Side-chain recognition between a minibinder and a Pseudomonas universal stress protein

This site on a universal stress protein from Pseudomonas poses a mixed chemical problem. A strand offers backbone hydrogen bonds, a neighbouring loop presents leucines among glycines, and charged side chains lie beside nonpolar ones. A binder has to cover the greasy surface while compensating the polar groups that it separates from water.

The target sequence is: MPYEHILVAIDLTDECDPVIRRASLLAKASGTKLSIVHIVEPMAMAFGGDVPMDLSQLQQQQFDQAKEKLKQVQDKYKDLDVKWGESHLVYGQPRQEIHQLAKNQACDLIVVGSHGRHGLALLLGSTANDVLHGAPCDVLAVSLKKADARKPE

The starting design, a minibinder of 71 residues, is: MSFTRRVFLDFIRRKGNRISQKDIIALKYAYGFEEKDIDVMKDVILENGAIIREEELPDGIEPVFSFSNPR

Predicted structure:
Amino acid sequence: MPYEHILVAIDLTDECDPVIRRASLLAKASGTKLSIVHIVEPMAMAFGGDVPMDLSQLQQQQFDQAKEKLKQVQDKYKDLDVKWGESHLVYGQPRQEIHQLAKNQACDLIVVGSHGRHGLALLLGSTANDVLHGAPCDVLAVSLKKADARKPE
Amino acid sequence: MSFTRRVFLDFIRRKGNRISQKDIIALKYAYGFEEKDIDVMKDVILENGAIIREEELPDGIEPVFSFSNPR
Repeated sequence: MPYEHILVAIDLTDECDPVIRRASLLAKASGTKLSIVHIVEPMAMAFGGDVPMDLSQLQQQQFDQAKEKLKQVQDKYKDLDVKWGESHLVYGQPRQEIHQLAKNQACDLIVVGSHGRHGLALLLGSTANDVLHGAPCDVLAVSLKKADARKPE
Repeated sequence: MSFTRRVFLDFIRRKGNRISQKDIIALKYAYGFEEKDIDVMKDVILENGAIIREEELPDGIEPVFSFSNPR
């Protein structure tokens, strides 16, 4: 029942805050190790396999910026009372890299954010649903919607 | 609380706090729920922190949502 190692998949925006905090509450309750990951997608994936010329320098700049932002996230949350694992910055397809990392690190829970997107096939939003498909362990989706101020009591 | 939320919570509880994606689809068609009602169901899943796992069921692999005390 208690988790041993939680992997939190985040975007490097302020939207990571609810995801990290929800995962930290779970980790603190059980003394669970908490690791974070951010996936940098190659431009080929964004363009459906076609990469415009001279994108290699832009992609390297984006990776370097992501590395700096990840350090800022680490610094922002370092004082949370949790057992921190490693922070990961990975280049590749989000679903595949998150699953592979969870397997390699023996994570037993993946925590992801979920946008309030529409559609029957997307009960969890496209990103969370994509991560869930074929996942090697349990998944928890955290709402990124600004609807928490109106929660029923 | 909305009618859709009450119906969905009651449904979850009657299923022993574990429901599959096909259960949700069946509920949608039984009540004629539309996109706005699906959004309510998503809110319930997310707000209650459902643990989700794909499970191999007799007619295929599908997401299963497990709740501890849904409200």

All structures and binding effects described here are model predictions, and experiments might show otherwise.

In the starting complex, the binder's second strand lies along the target, with a backbone hydrogen bond between its I52 and target V139. Its third helix reaches from the loop around target L123 to target K145. Each candidate is made from the best design so far and compared with it, and every change is to the binder.

The first candidate carries K42→R in the third helix, and predicted binding is improved. The lysine hydrogen-bonds to the backbone of target R117 and L122 and rests against L123. The arginine lies against target G116 and L123, although its positive charge comes close to target K145. Its broad, flat guanidinium group may fit the loop well enough to outweigh that repulsion. R42 is carried forward.

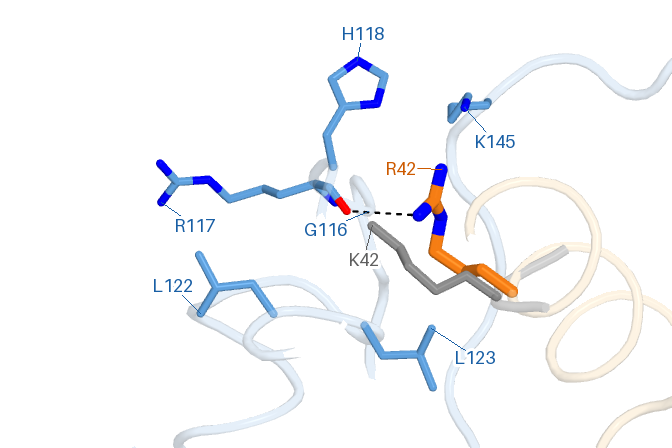
K42→R is shown with target G116, R117, H118, L122, L123 and K145, with the old side chain gray, the new one orange and the target's residues blue. Throughout, dashed lines are the polar contacts of just the one model drawn; the text counts only contacts that most of the models share.

With V7→A in the first helix, the candidate underperforms in silico. Neither residue has a lasting contact with the target, and a new contact between binder I38 and target G119 does not explain the loss. The smaller side chain may support the binder's own fold less well. V7 stays.

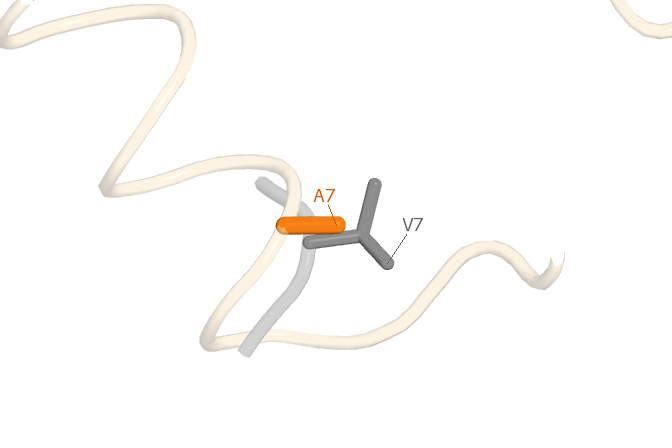
V7→A is shown, with no target residue close enough to draw.

The loop change D59→G leaves predicted binding essentially unchanged. Neither aspartate nor glycine engages the target, so the lost charge and added flexibility seem to matter little. The change is not kept.

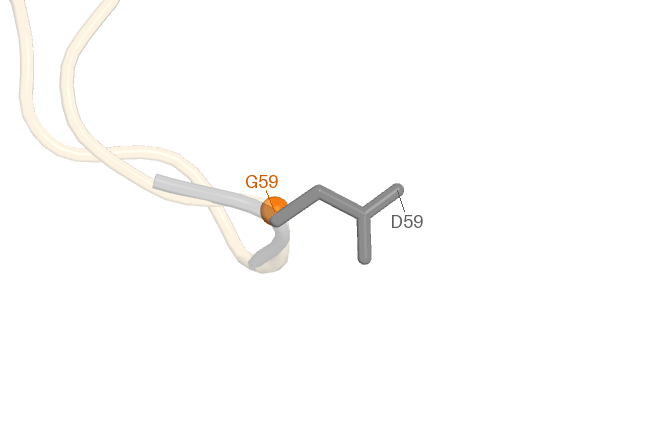
D59→G is shown, with no target residue nearby.

E54→L, in the second strand, greatly reduces predicted binding. The glutamate lies against target L132 and H133 and hydrogen-bonds to H133 and the backbone of G134. With leucine, the binder cannot be placed reliably on the target. A hydrocarbon side chain can make none of those hydrogen bonds, which suggests that they help to anchor the strand. E54 is retained.

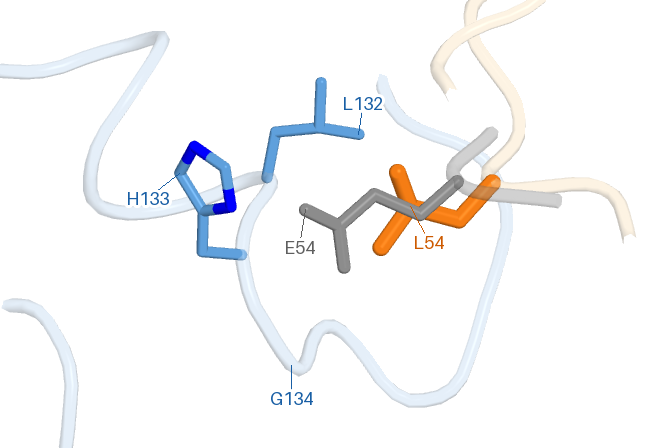
E54→L is shown with target L132, H133 and G134.

The candidate E35→Y/L46→M/I51→K alters the third helix and second strand, and it underperforms badly in silico. Beforehand, E35 only grazes target G119, L46 sits against target S114, A141 and S143, and I51 covers target D138 and L140. No dependable arrangement of the complex emerges afterwards. Putting a charge against target L140 is a plausible cost, but the three effects cannot be separated, and all three changes are dropped.

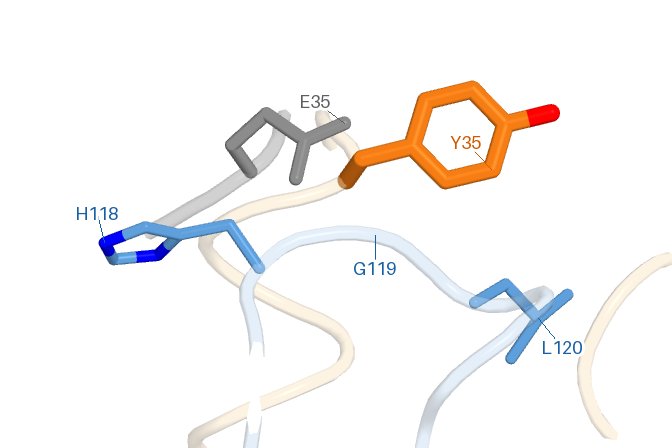
E35→Y is shown with target H118, G119 and L120, with the variant laid onto the earlier design's pose.

When A50→G is made in the loop just before the second strand, predicted binding is sharply reduced. The alanine merely brushes target V139 and L140, yet the glycine variant has no well-defined position on the target. Such light contact hardly accounts for the result. Glycine's conformational freedom may instead loosen the entry to the strand. A50 stays.

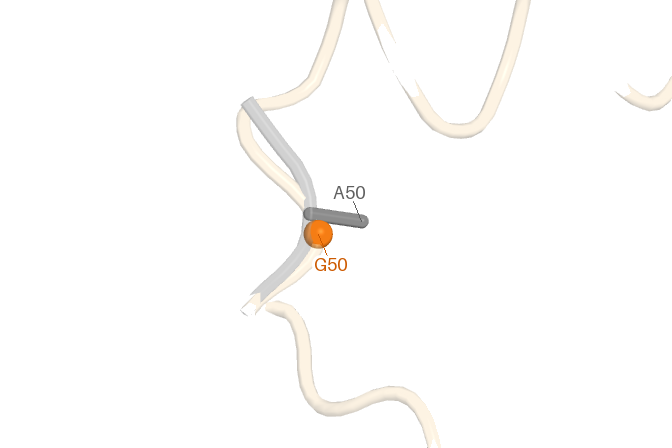
A50→G is shown, with no target residue close enough to draw.

R14→S/K28→H/E62→D, spread over the first helix, second helix and third strand, outperforms the best design so far in silico. Positions 14 and 62 have no steady target contact before or after, whereas H28 settles against target L120, which the lysine did not engage. Binder R53 also gains a hydrogen bond to the backbone of target P136, while E54 loses its contact with target L132. An imidazole ring covering a leucine is a reasonable explanation, though no variant tests it alone. All three changes are carried forward.

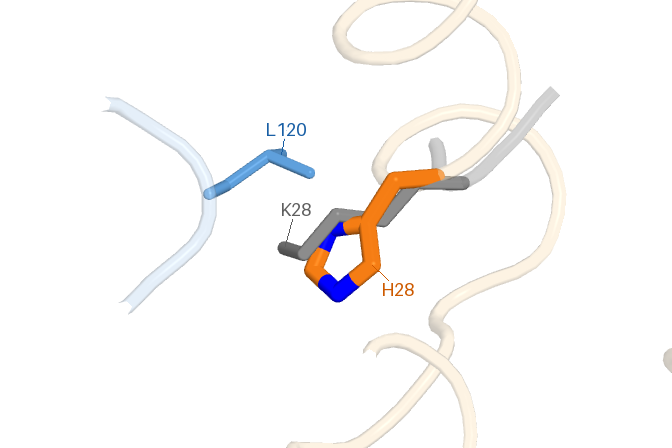
K28→H is shown with target L120.

Y31→K, in the second helix, improves predicted binding. Neither side chain holds a contact with the target, so the interface offers no direct explanation. Lysine generally suits an exposed helical surface, and the benefit may lie within the binder. K31 joins the best design so far.

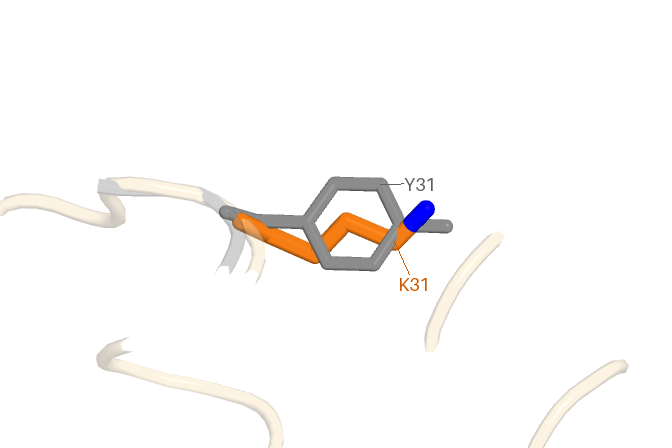
Y31→K is shown, with no target residue nearby.

With E54→H in the second strand, predicted binding is greatly reduced. The histidine touches target L132 and H133 and hydrogen-bonds to the backbone of L132, but the glutamate's bonds to target H133 and G134 are gone. Binder R53 also lets go of target C137, and R42 loses a bond that it makes to the backbone of target H118 in the best design so far. Polarity alone apparently cannot replace the charge and geometry of the carboxylate, and E54 remains.

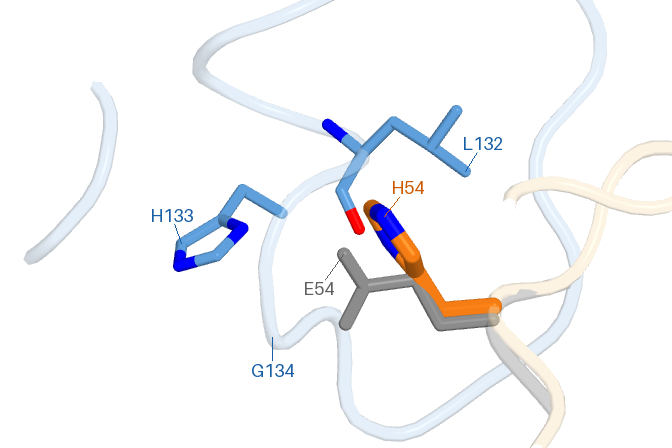
E54→H is shown with target L132, H133 and G134.

R42→S/L46→F/E54→W, in the third helix and second strand, underperforms by a wide margin in silico. In the best design so far, R42 hydrogen-bonds to the backbone of target G116, H118 and L123, while the short serine scarcely reaches that loop. F46 keeps the leucine's partners and adds target L124 and V142. W54 lies on target L132 and H133 without the glutamate's hydrogen bonds. Elsewhere, binder D39 gains a salt bridge to target R117 and R53 loses hold of target C137. The added contacts seem not to repay the lost hydrogen bonds, although no single change can be blamed. None is kept.

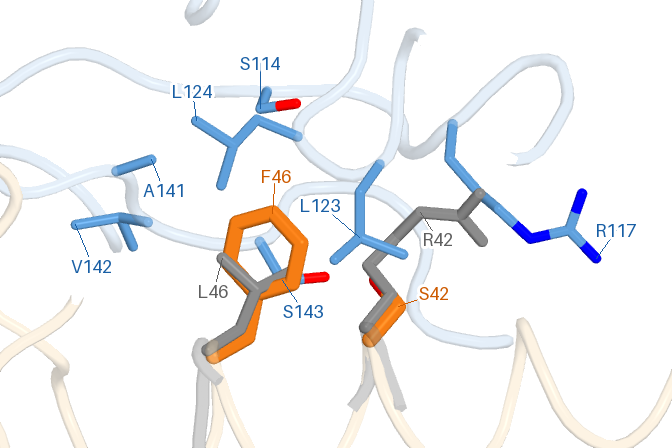
L46→F and R42→S are shown with target S114, R117, L123, L124, A141, V142 and S143.

The loop change D59→G is made again, now alongside the changes kept since, and predicted binding is about the same. The position still has no steady target partner, consistent with a tolerant site. D59 stays.

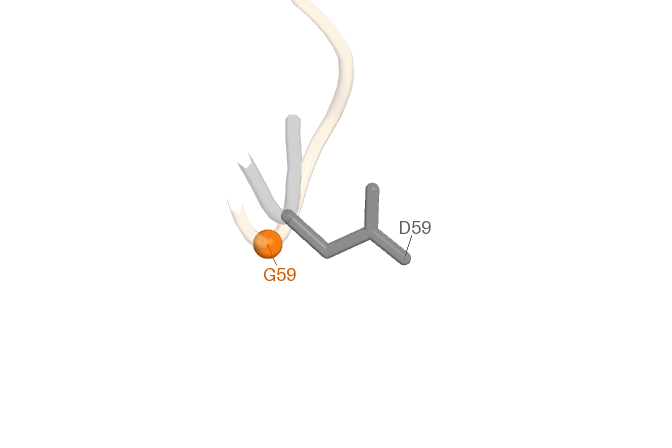
D59→G is shown, with no target residue close enough to draw.

F3→Y, in the binder's first helix, performs on a par with the best design so far in silico. Neither ring makes lasting contact with the target, so the added hydroxyl has no evident partner there. The change is set aside.

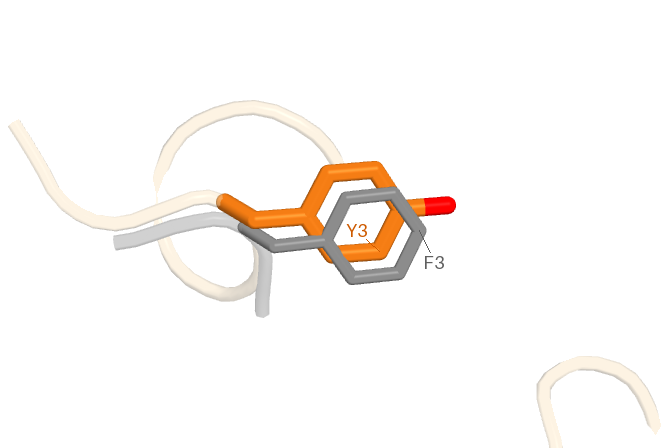
The binder's F3→Y is shown, with no target residue nearby.

For I51→T in the second strand, predicted binding is strongly reduced. Isoleucine presses against target D138 and L140, whereas threonine only skims these and target Y3 and V139. Binder I52 gains contact with target L124, but R53 loses its hydrogen bond to the backbone of target C137. Both residues are β-branched and suit a strand, so the loss probably reflects threonine's smaller, more polar side chain. I51 is retained.

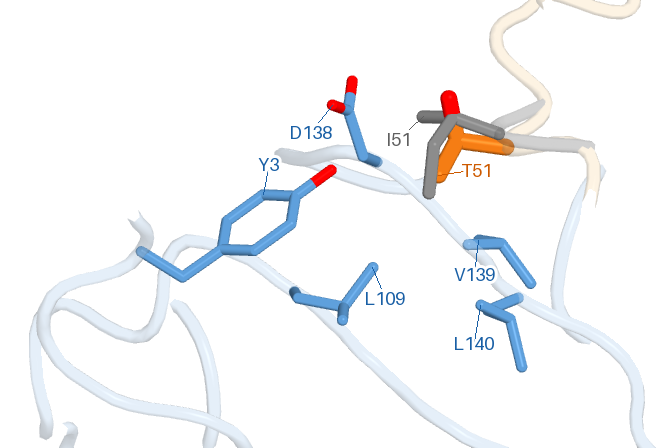
I51→T is shown with target Y3, L109, D138, V139 and L140.

Further along that strand, R53→Y underperforms severely in silico. The arginine forms a salt bridge with target D138 and hydrogen-bonds to the backbone of P136 and C137. Tyrosine makes only glancing contact with target L132 and D138. The third helix's contacts shift too, as the salt bridge from D43 to target K145 gives way to one from D39 to target R117. A neutral ring appears to be a poor substitute for a cation beside the target's aspartate, and R53 stays.

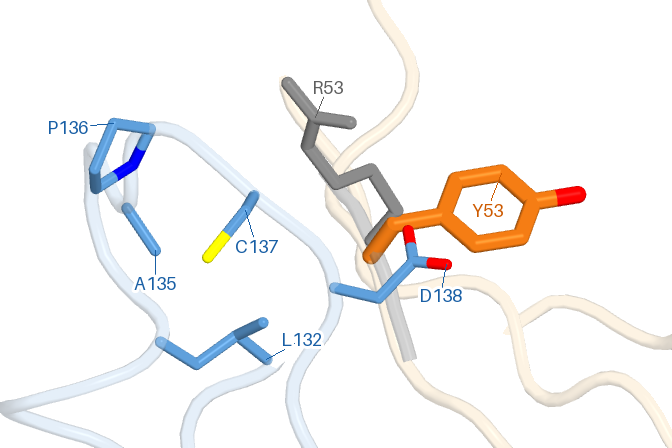
R53→Y is shown with target L132, A135, P136, C137 and D138.

D39→A/D43→L/I51→M, in the third helix and second strand, greatly reduces predicted binding. A39 gives up a faint contact with target G116, and L43 gives up the salt bridge to target K145. M51 keeps target L140 but meets target Y3 in place of D138, while binder R53 loses its bond to target C137. The missing charge pair, the altered strand packing or both could be responsible. The changes are discarded.

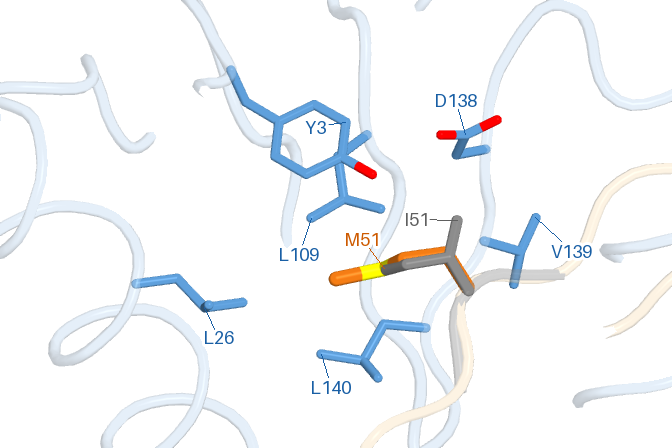
I51→M is shown with target Y3, L26, L109, D138, V139 and L140.

With F65→M in the third strand, the candidate falls far behind in silico. The phenyl ring rests on target L124, while methionine finds no stable target contact. Binder I52 now touches L124, evidently without making up the difference. A rigid ring may cover this leucine better than a flexible chain can. F65 is kept.

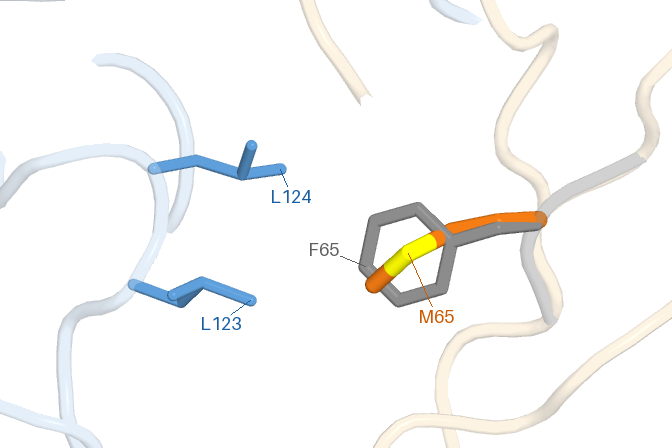
F65→M is shown with target L123 and L124.

I25→V/D39→P/I51→L, in the second helix, third helix and second strand, leaves predicted binding much reduced. V25 still meets target L120, and P39 loses the aspartate's slight contact with target G116. L51 lies against target Y3 instead of D138 and L140. The bonds from R42 to target H118 and from R53 to target C137 disappear. Proline may disturb the helix and leucine may fit the strand poorly, but their effects are not isolated. None of the three is adopted.

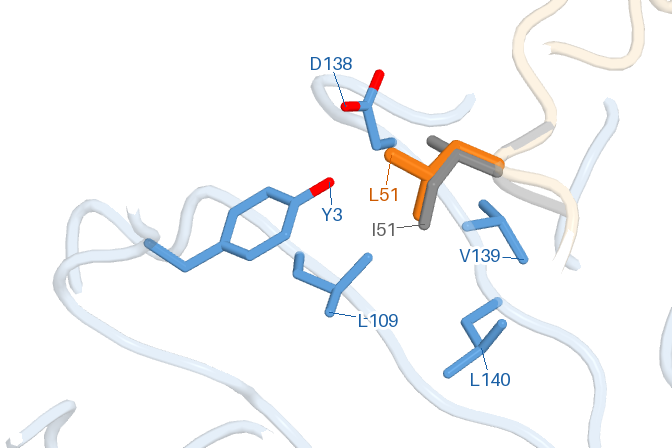
I51→L is shown with target Y3, L109, D138, V139 and L140.

The candidate D39→E/R42→Q/F65→W, altered in the third helix and third strand, underperforms heavily in silico. E39 just reaches target K145, and W65 covers target L123 as well as L124. Q42 stays against target L123 but lacks the arginine's hydrogen bonds to the loop, and binder I45 and L46 lose contact with target L123 and S114, respectively. A weaker grip by the third helix is one reading, though the bulkier tryptophan may also contribute. These changes are not kept.

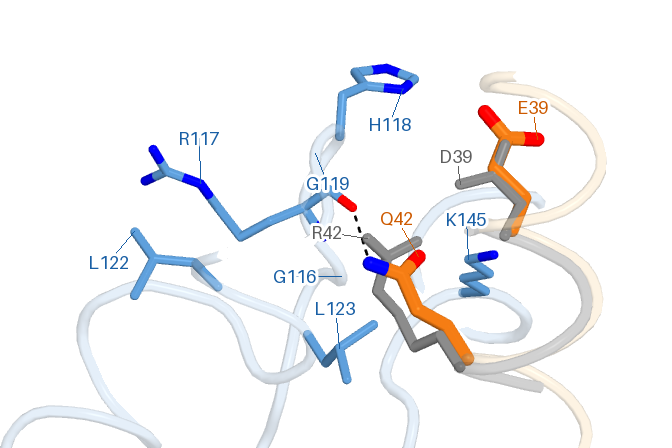
R42→Q and D39→E are shown with target G116, R117, H118, G119, L122, L123 and K145.

The best design overall carries R14→S/K28→H/Y31→K/K42→R/E62→D. It far outperforms the starting design in silico, and its interface is predicted with confidence.

Its sequence is: MSFTRRVFLDFIRSKGNRISQKDIIALHYAKGFEEKDIDVMRDVILENGAIIREEELPDGIDPVFSFSNPR

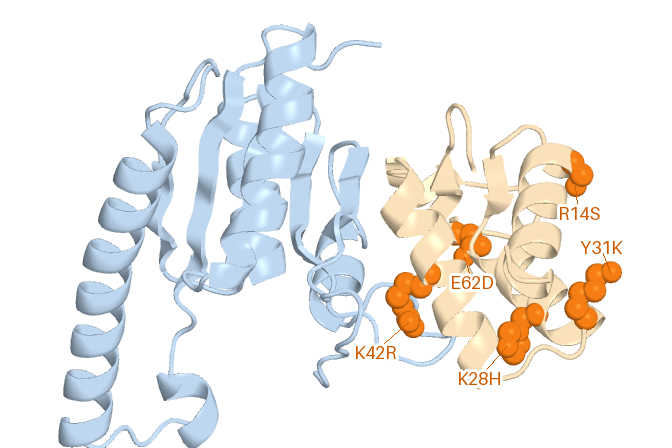
The whole final complex is shown with the target pale blue, the binder pale orange and the side chains that differ from the start as orange spheres.

For this target, the predictions favor a binder strand that pairs with target V139 through I52 and presents closely matched side chains. Isoleucine at 51 covers target L140, arginine at 53 meets target D138 and the adjacent backbone, and glutamate at 54 bonds to target H133 and G134. Alanine is preferred to glycine just before this strand. In the third helix, the favored arrangement has arginine at 42 against the target's loop backbone, with L46 on target A141 and D43 paired with target K145, although the latter two are varied only alongside other changes. The loop's leucines are covered by F65 at target L124 and by I25, H28 and I38 at target L120.

The predictions disfavor replacing the charged hydrogen-bonding groups at 53 and 54 with hydrocarbon or aromatic side chains, making position 51 smaller and more polar, or exchanging the ring at 65 for methionine. Away from the interface, they tolerate the changes tried at binder positions 3 and 59, but prefer valine to alanine at 7 and lysine to tyrosine at 31.